# Minibinder variants against ribonuclease P protein component 2

Target sequence: MKRKIRRERQRYILFKIIRDTSSSFSKNEFLNILWKTIWTYYGMKTANKIGLWLIDFNLEKNYGIIRCTHQTKEVMISALSLIRSIDKRRIIFSPIKTSGTIKKLKELIFKNKIKE

Starting binder: SEEEVDAAQKAMQLIFRIMAKYPGASKEQIYAEFLKEVKRTDPENLAILLKAHVEAMKVVARDQ

Here is the predicted structure of the unmutated complex.
């Protein structure tokens, strides 16, 4: 018999934002298209379980960190990769690294000075 | 406005939870359940969460 642990393990995904420098968008625009992508391709049951939370969003340095549950990690990676634009602005979100902690991802950002 | 972004994230999560629990619920039913849950769990943020609900429902209810 299994021992049920009710708290879902969380995962954090560091992603790079690839865009023309003239293409700007808000955190809310990003969140809206990400939610729409998840429920469109994976359904409302998955959208309810994903535990999506935007941890960091830096358009100047073109990166972000998003939270999801361990079980939905691959869904989140796929959803980010499916986005090709926001409205008519061509924008790509490229997952770079997954970690169980935000600290590890922030160390990677600091040491590598995310460029471009 | 970090508070607005946080409210938007909370509102969207709650709306999807309600829609999963009550398939086919009307906009009015979703709003009623949303209001009930916010009053129960986070009443001090009621105003900002209701504003976020309105914006989130525009995204969820978009008819193509």
């Amino acid at each position: 018999m299994k021992r049920k642990i009710r708290r879902e393990r969380q995962r954090y995904i560091l992603f790079k934002i690839i865009r023309d420098t003239s293409s700007s968008f808000s955190k809310n625009e990003f969140l809206n298209i990400l939610w729409k992508t998840i429920w469109t391709y994976y359904g409302m049951k998955t959208a309810n379980k994903i535990g999506l939370w935007l941890i960091d969003f830096n358009l100047e340095k073109n990166y972000g960190i998003i939270r999801c549950t361990h079980q939905t990690k691959e869904v989140m990676i796929s959803a980010l990769s499916l986005i090709r634009s926001i409205d008519k602005r061509r924008i790509i979100f490229s997952p770079i690294k997954t970690s169980g902690t935000i600290k590890k991802l922030k160390e990677l950002i600091f040491k590598n000075k995310i460029k471009e | 406005s970090e508070e607005e972004v946080d409210a938007a994230q909370k509102a969207m999560q709650l709306i999807f939870r309600i829609m999963a629990k009550y398939p086919g619920a009307s906009k009015e039913q979703i709003y009623a359940e949303f209001l009930k849950e916010v009053k129960r769990t986070d009443p001090e943020n009621l105003a900002i969460l209701l504003k976020a609900h309105v914006e989130a429902m525009k995204v969820v209810a978009r008819d193509q």

The site on ribonuclease P protein component 2 has a helical part, which presents K27, N28, L31, N32, W35, K36, W39, M44, A47 and N48. Beside it lie loop residues G51 and L52 and strand residues W53, L54 and R67. The 64-residue binder lays helix 1 across this surface, while helix 3 reaches target N32 and W39.

All structures and changes in binding here are predictions, not measurements. Each variant is compared with the parent, meaning the best design so far.

## 1. Q9→Y

Q9→Y is predicted to bind worse than the starting design. In helix 1, Q9 lies against target L31, W53 and L54 and hydrogen-bonds to the L54 backbone. The variant cannot be placed reliably, so its contacts are unknown, but a rigid ring probably cannot reproduce the fit of the slender amide. Q9 stays.

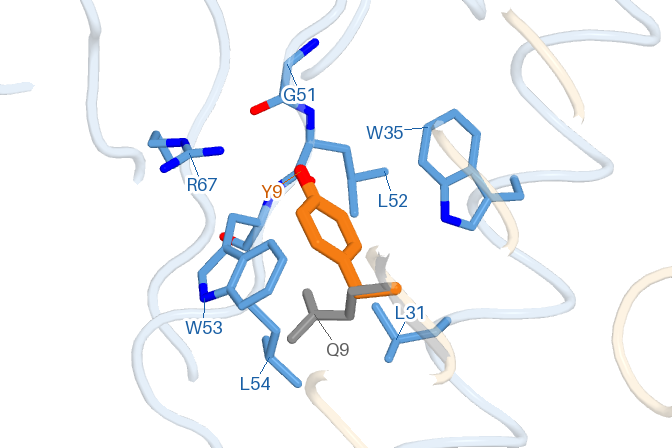
Q9→Y laid onto the parent's pose, with the old side chain gray, the new one orange and target residues, including L31, W53 and L54, blue. Throughout, dashed lines are the polar contacts of just the one model drawn; the text counts only contacts that most of the models share.

## 2. M12→Y

With M12→Y, the modelled interface improves greatly. The methionine in helix 1 rests against target W35. Tyrosine keeps that contact and adds a hydrogen bond to target N32, while binder V59 gains contact with target K36. The likely advantage is that one side chain offers both a ring for the tryptophan and a hydroxyl for the asparagine. This variant becomes the parent.

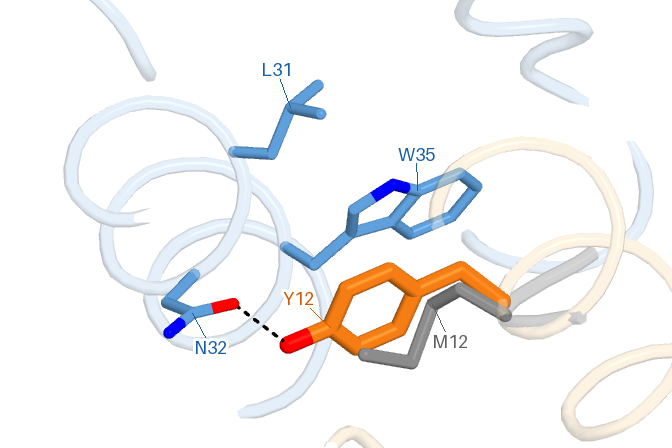
M12→Y beside target L31, N32 and W35.

## 3. Y12→Q

The Y12→Q variant is expected to be a much weaker binder. The parent's tyrosine engages target N32 and W35, whereas glutamine yields no dependable bound structure. Glutamine can hydrogen-bond too, which suggests that polar groups alone are insufficient without a substantial nonpolar surface against W35. Y12 is retained.

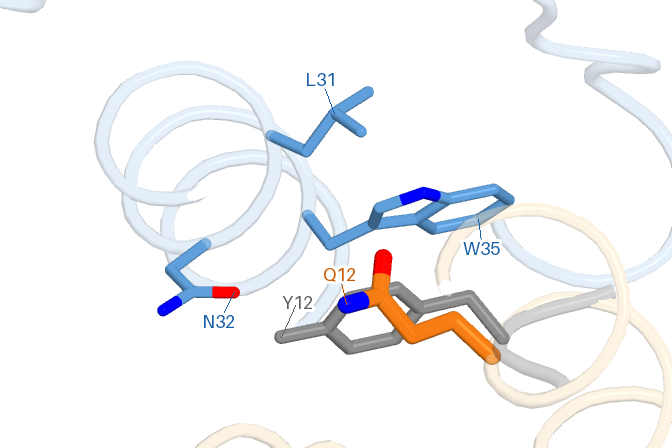
Y12→Q superimposed on the parent's pose, with target L31, N32 and W35.

## 4. V60→L

Predicted affinity is much higher with V60→L. Valine in helix 3 only grazes target W39 in the parent. Leucine settles against that ring, and its backbone hydrogen-bonds to target K36. The backbone of binder R62 also gains a bond to K36, while binder V59 loses its contact there. Leucine's extra reach plausibly seats the end of the helix better. L60 is carried forward.

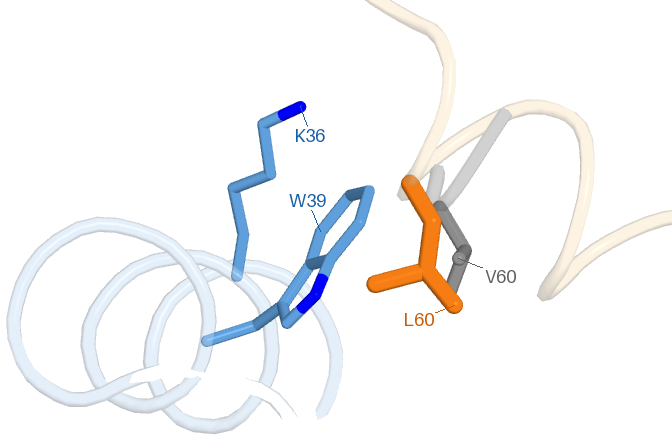
V60→L with target K36 and W39.

## 5. Q9→F

Q9→F is computed to be strongly unfavorable. Glutamine's fit among target L31, W53 and L54 gives way to a complex too uncertain to interpret. The phenylalanine side chain cannot hydrogen-bond to the L54 backbone. Together with the tyrosine result, this suggests that the position needs a slim polar group despite its hydrophobic neighbors. The parent keeps Q9.

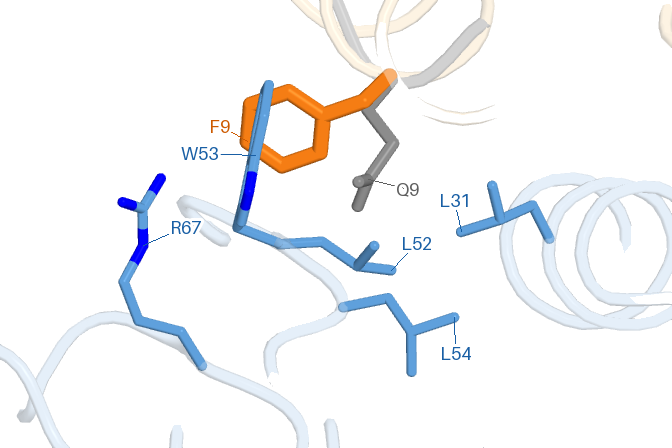
Q9→F laid onto the parent's pose, near target L31, L52, W53, L54 and R67.

## 6. R17→Y

R17→Y leaves predicted binding about the same. Arginine in helix 1 makes only glancing contact with target N48, and so does tyrosine. The ring apparently finds little to cover at this edge of the site, and the mutation is not kept.

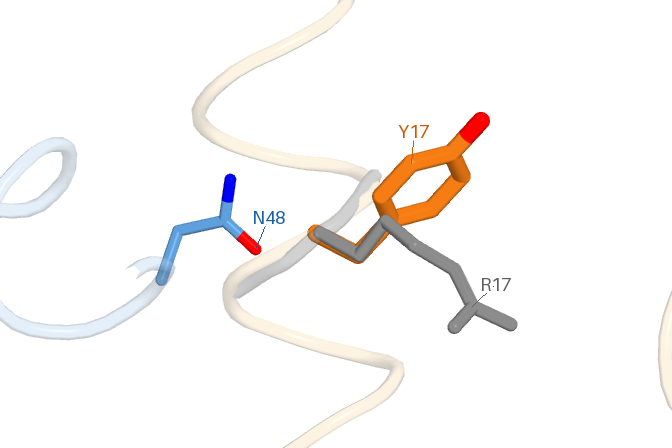
R17→Y next to target N48.

## 7. R17→K

The R17→K variant is expected to bind about as well as the parent. Lysine preserves both the positive charge and the marginal contact with target N48, so arginine's guanidinium group seems to contribute nothing special. R17 remains.

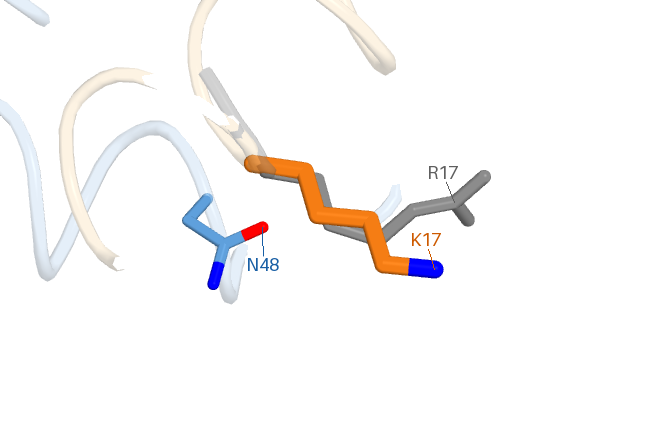
R17→K next to target N48.

## 8. Q64→N

Q64→N is computed to be neutral. The binder's last residue sits in a loop and just brushes target K36 with either amide. Shortening such a loosely engaged side chain probably costs little, and the parent is unchanged.

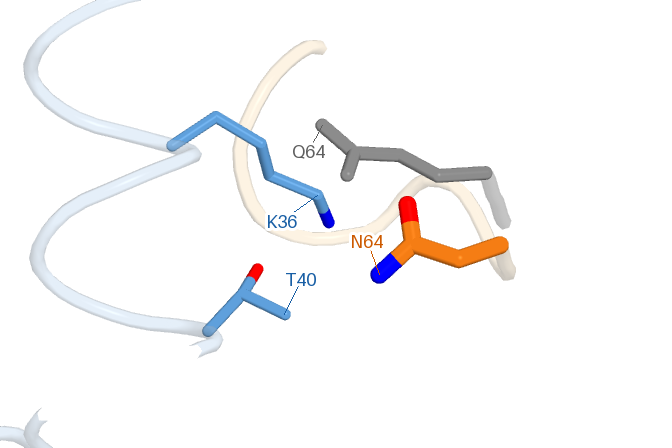
Q64→N with target K36 and T40.

## 9. R40→W

With R40→W, the modelled interface deteriorates sharply. This position is in binder helix 2, and neither side chain has a persistent contact with the target, so the contacts do not explain the result. An effect on the binder's own fold is possible but unproven. The mutation is dropped.

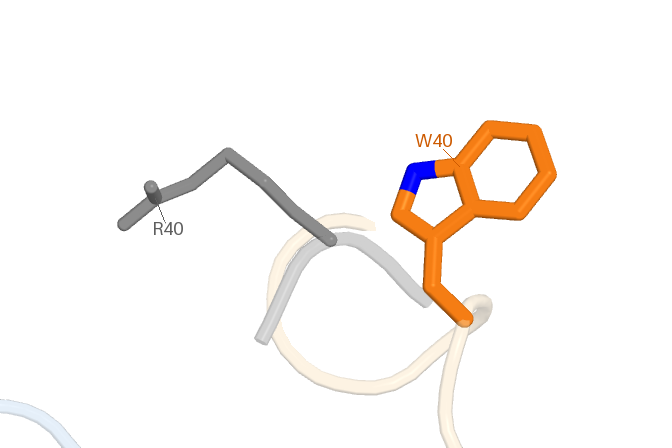
R40→W with the old binder laid onto the new pose and no target residue close enough to draw.

## 10. A8→L

A8→L is predicted to bind better. Alanine in helix 1 scarcely reaches target N28 and L31, while leucine fits against both. Binder E55, in helix 3, also gains a hydrogen bond to target N32. The larger aliphatic group likely fills spare room and gives L31 a hydrophobic partner. L8 joins Y12 and L60 in the parent.

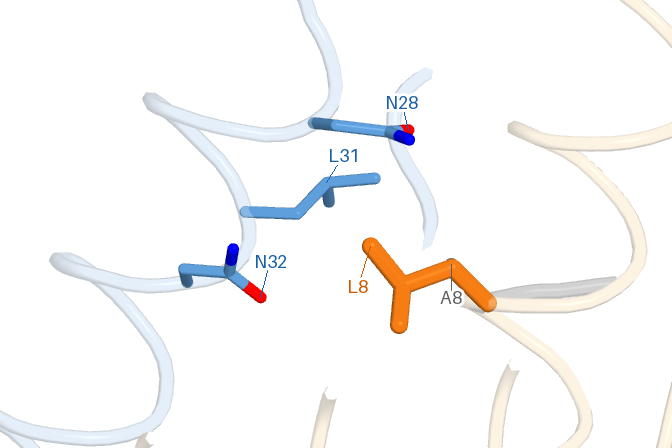
A8→L facing target N28, L31 and N32.

## 11. L8→F

Predicted affinity is lower with L8→F. Phenylalanine keeps leucine's contacts with target N28 and L31 and extends to N32. However, binder Y12 loses its packing against N32, and binder E55 loses its hydrogen bond to it. The ring may be crowding these neighbors, and a new contact between binder M19 and target W39 does not compensate. Leucine stays.

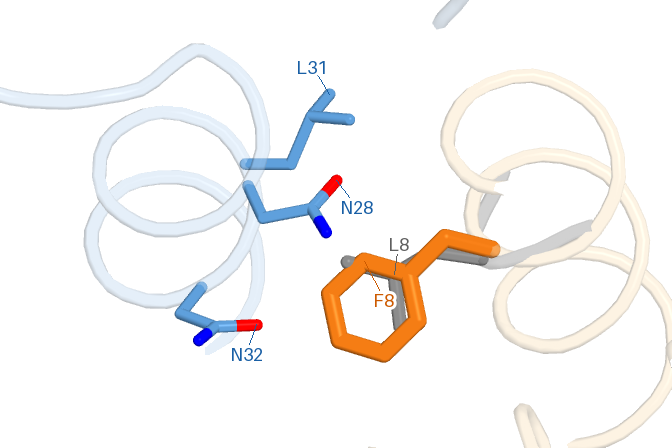
L8→F facing target N28, L31 and N32.

## 12. V5→E

V5→E is computed to be unfavorable. Valine, early in helix 1, lies against target K27. Glutamate keeps that contact and forms a salt bridge, but binder E2 loses its own bridge to the same lysine. Binder M19 also picks up target W39. The design seems merely to trade salt bridges while placing another negative charge in an acidic stretch. V5 is kept.

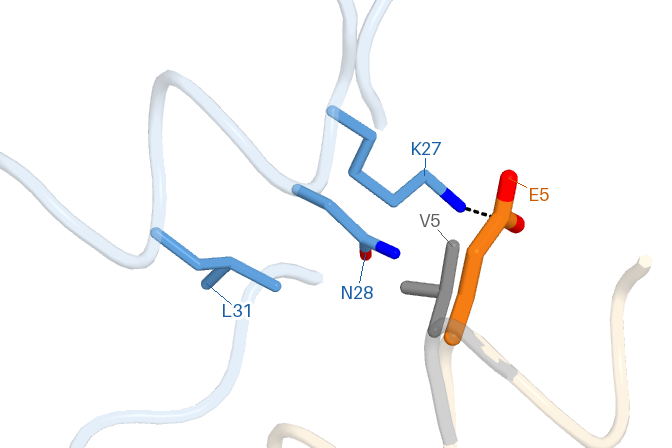
V5→E near target K27, N28 and L31.

## 13. Y12→S

Y12→S is predicted to bind far worse. Tyrosine now lies against both target N32 and W35 and hydrogen-bonds to N32, whereas the serine variant has no trustworthy placement. Serine retains a hydroxyl but is presumably too short to deliver it to N32 or to cover W35. The parent stands.

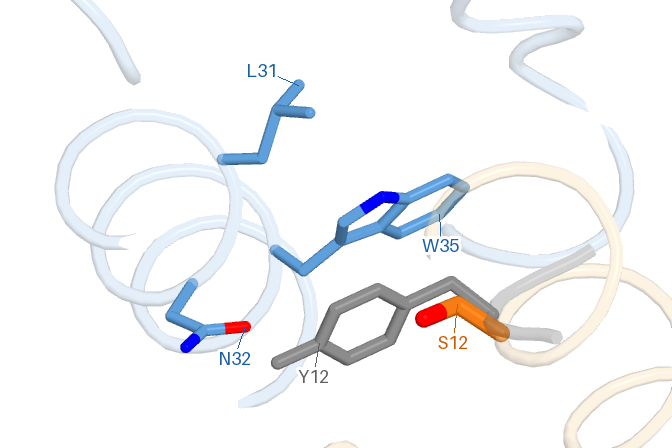
Y12→S with target L31, N32 and W35.

## 14. E4→L

The modelled interface is essentially unchanged by E4→L. Both residues only skim target N28 from the start of helix 1. Unlike at binder position 8, leucine gains no real packing here, probably because it sits too far to the side. E4 remains.

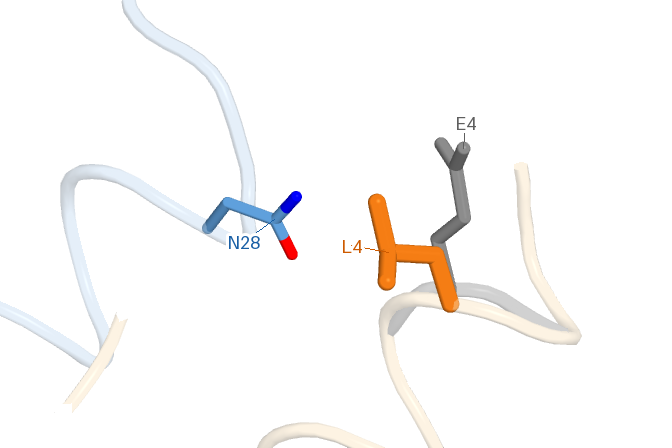
E4→L beside target N28.

## 15. Y12→D

Predicted affinity is far lower with Y12→D. No reliable arrangement emerges to replace tyrosine's contacts with target N32 and W35. Aspartate is short and charged, so it would likely cover little of the tryptophan and be costly to remove from water. Y12 stays in place.

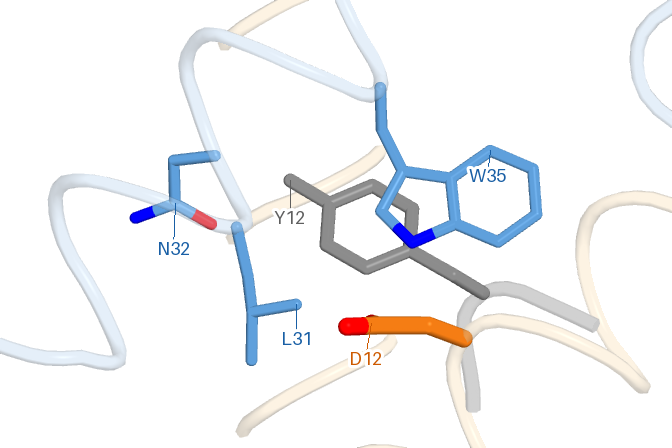
Y12→D overlaid on the parent's pose, with target L31, N32 and W35.

## 16. A20→Y

A20→Y makes no appreciable difference to predicted binding. Alanine, late in helix 1, contacts target N48, and tyrosine reaches target K45 as well. Meanwhile, binder F16 loses target N48, and binder M19 shifts from target M44 to W39. The gains and losses appear to cancel, so A20 is retained.

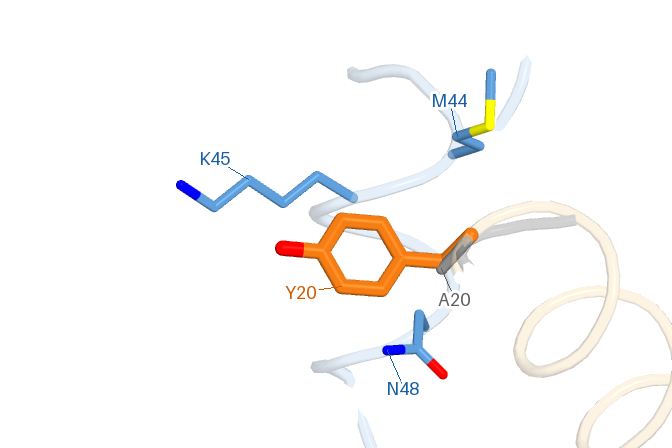
A20→Y near target M44, K45 and N48.

## 17. R62→K

The R62→K variant is expected to match the parent in affinity. This loop residue hydrogen-bonds to target K36 through its backbone in both versions, which probably explains why the side-chain exchange matters so little. It is not carried forward.

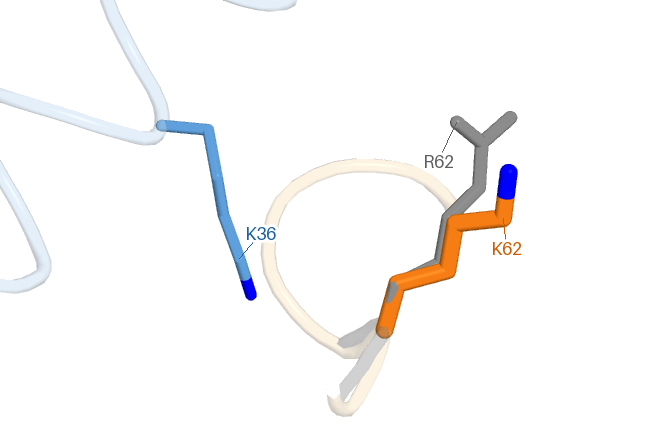
R62→K beside target K36.

## 18. K10→M

K10→M is computed to have little effect. Lysine and methionine both lean on target W53 from helix 1. The contact presumably relies on the long, flexible chain they share more than on lysine's charge. The parent keeps K10.

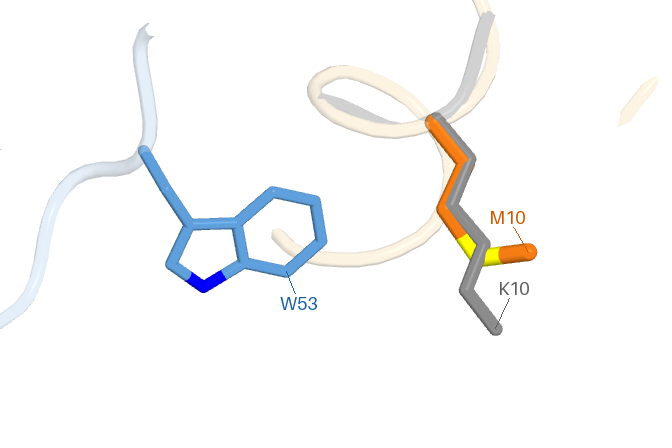
K10→M against target W53.

## 19. R17→K

R17→K, this time in the parent carrying L8, again leaves predicted affinity about level. Either side chain stays at the fringe of target N48, consistent with a position that contributes little. The parent is unchanged.

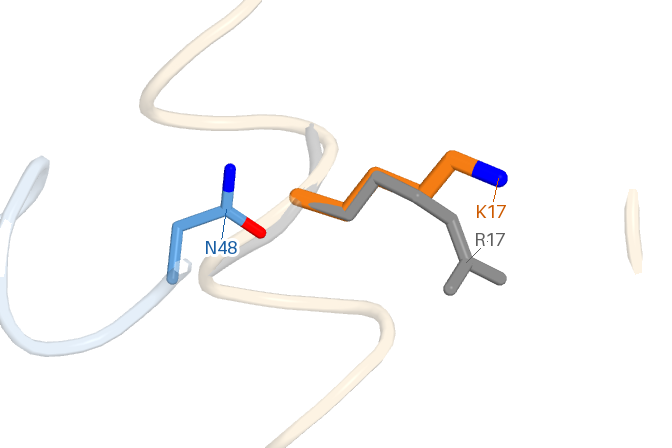
R17→K with target N48.

## The best design and what the target favors

The best design of the series is A8→L + M12→Y + V60→L. It is predicted to bind far better than the start, and its interface is modelled with confidence.

Final binder: SEEEVDALQKAYQLIFRIMAKYPGASKEQIYAEFLKEVKRTDPENLAILLKAHVEAMKVLARDQ

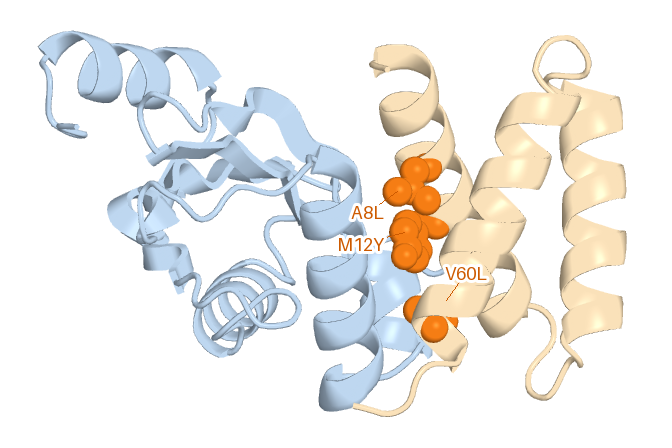
The whole final complex, with the target pale blue, the binder pale orange and the side chains from A8→L + M12→Y + V60→L as orange spheres.

The predictions favor a helix that covers the target's hydrophobic residues while meeting the polar groups between them. Binder position 12 does best with tyrosine, which spans target W35 and N32. Position 9 favors glutamine, bonded to the target L54 backbone. Leucine suits position 8, against target N28 and L31, better than alanine or phenylalanine. From helix 3, leucine at position 60 reaches target W39 better than valine.

Other contacts look important but are untested. Binder Q13 bonds to the target L52 backbone, and binder F16 lies among target W35, W39, M44, A47 and N48. Binder E2 and E55 supply polar partners for target K27 and N32, respectively.

The predictions argue against aromatic rings at binder position 9, against glutamine, serine or aspartate at 12, and against tryptophan at 40, even though it lies outside the interface. They also disfavor F8 and E5, whose new contacts come at the expense of existing ones. Binder positions 4, 10, 17, 20, 62 and 64 tolerate the mutations tried, with no expected gain in binding.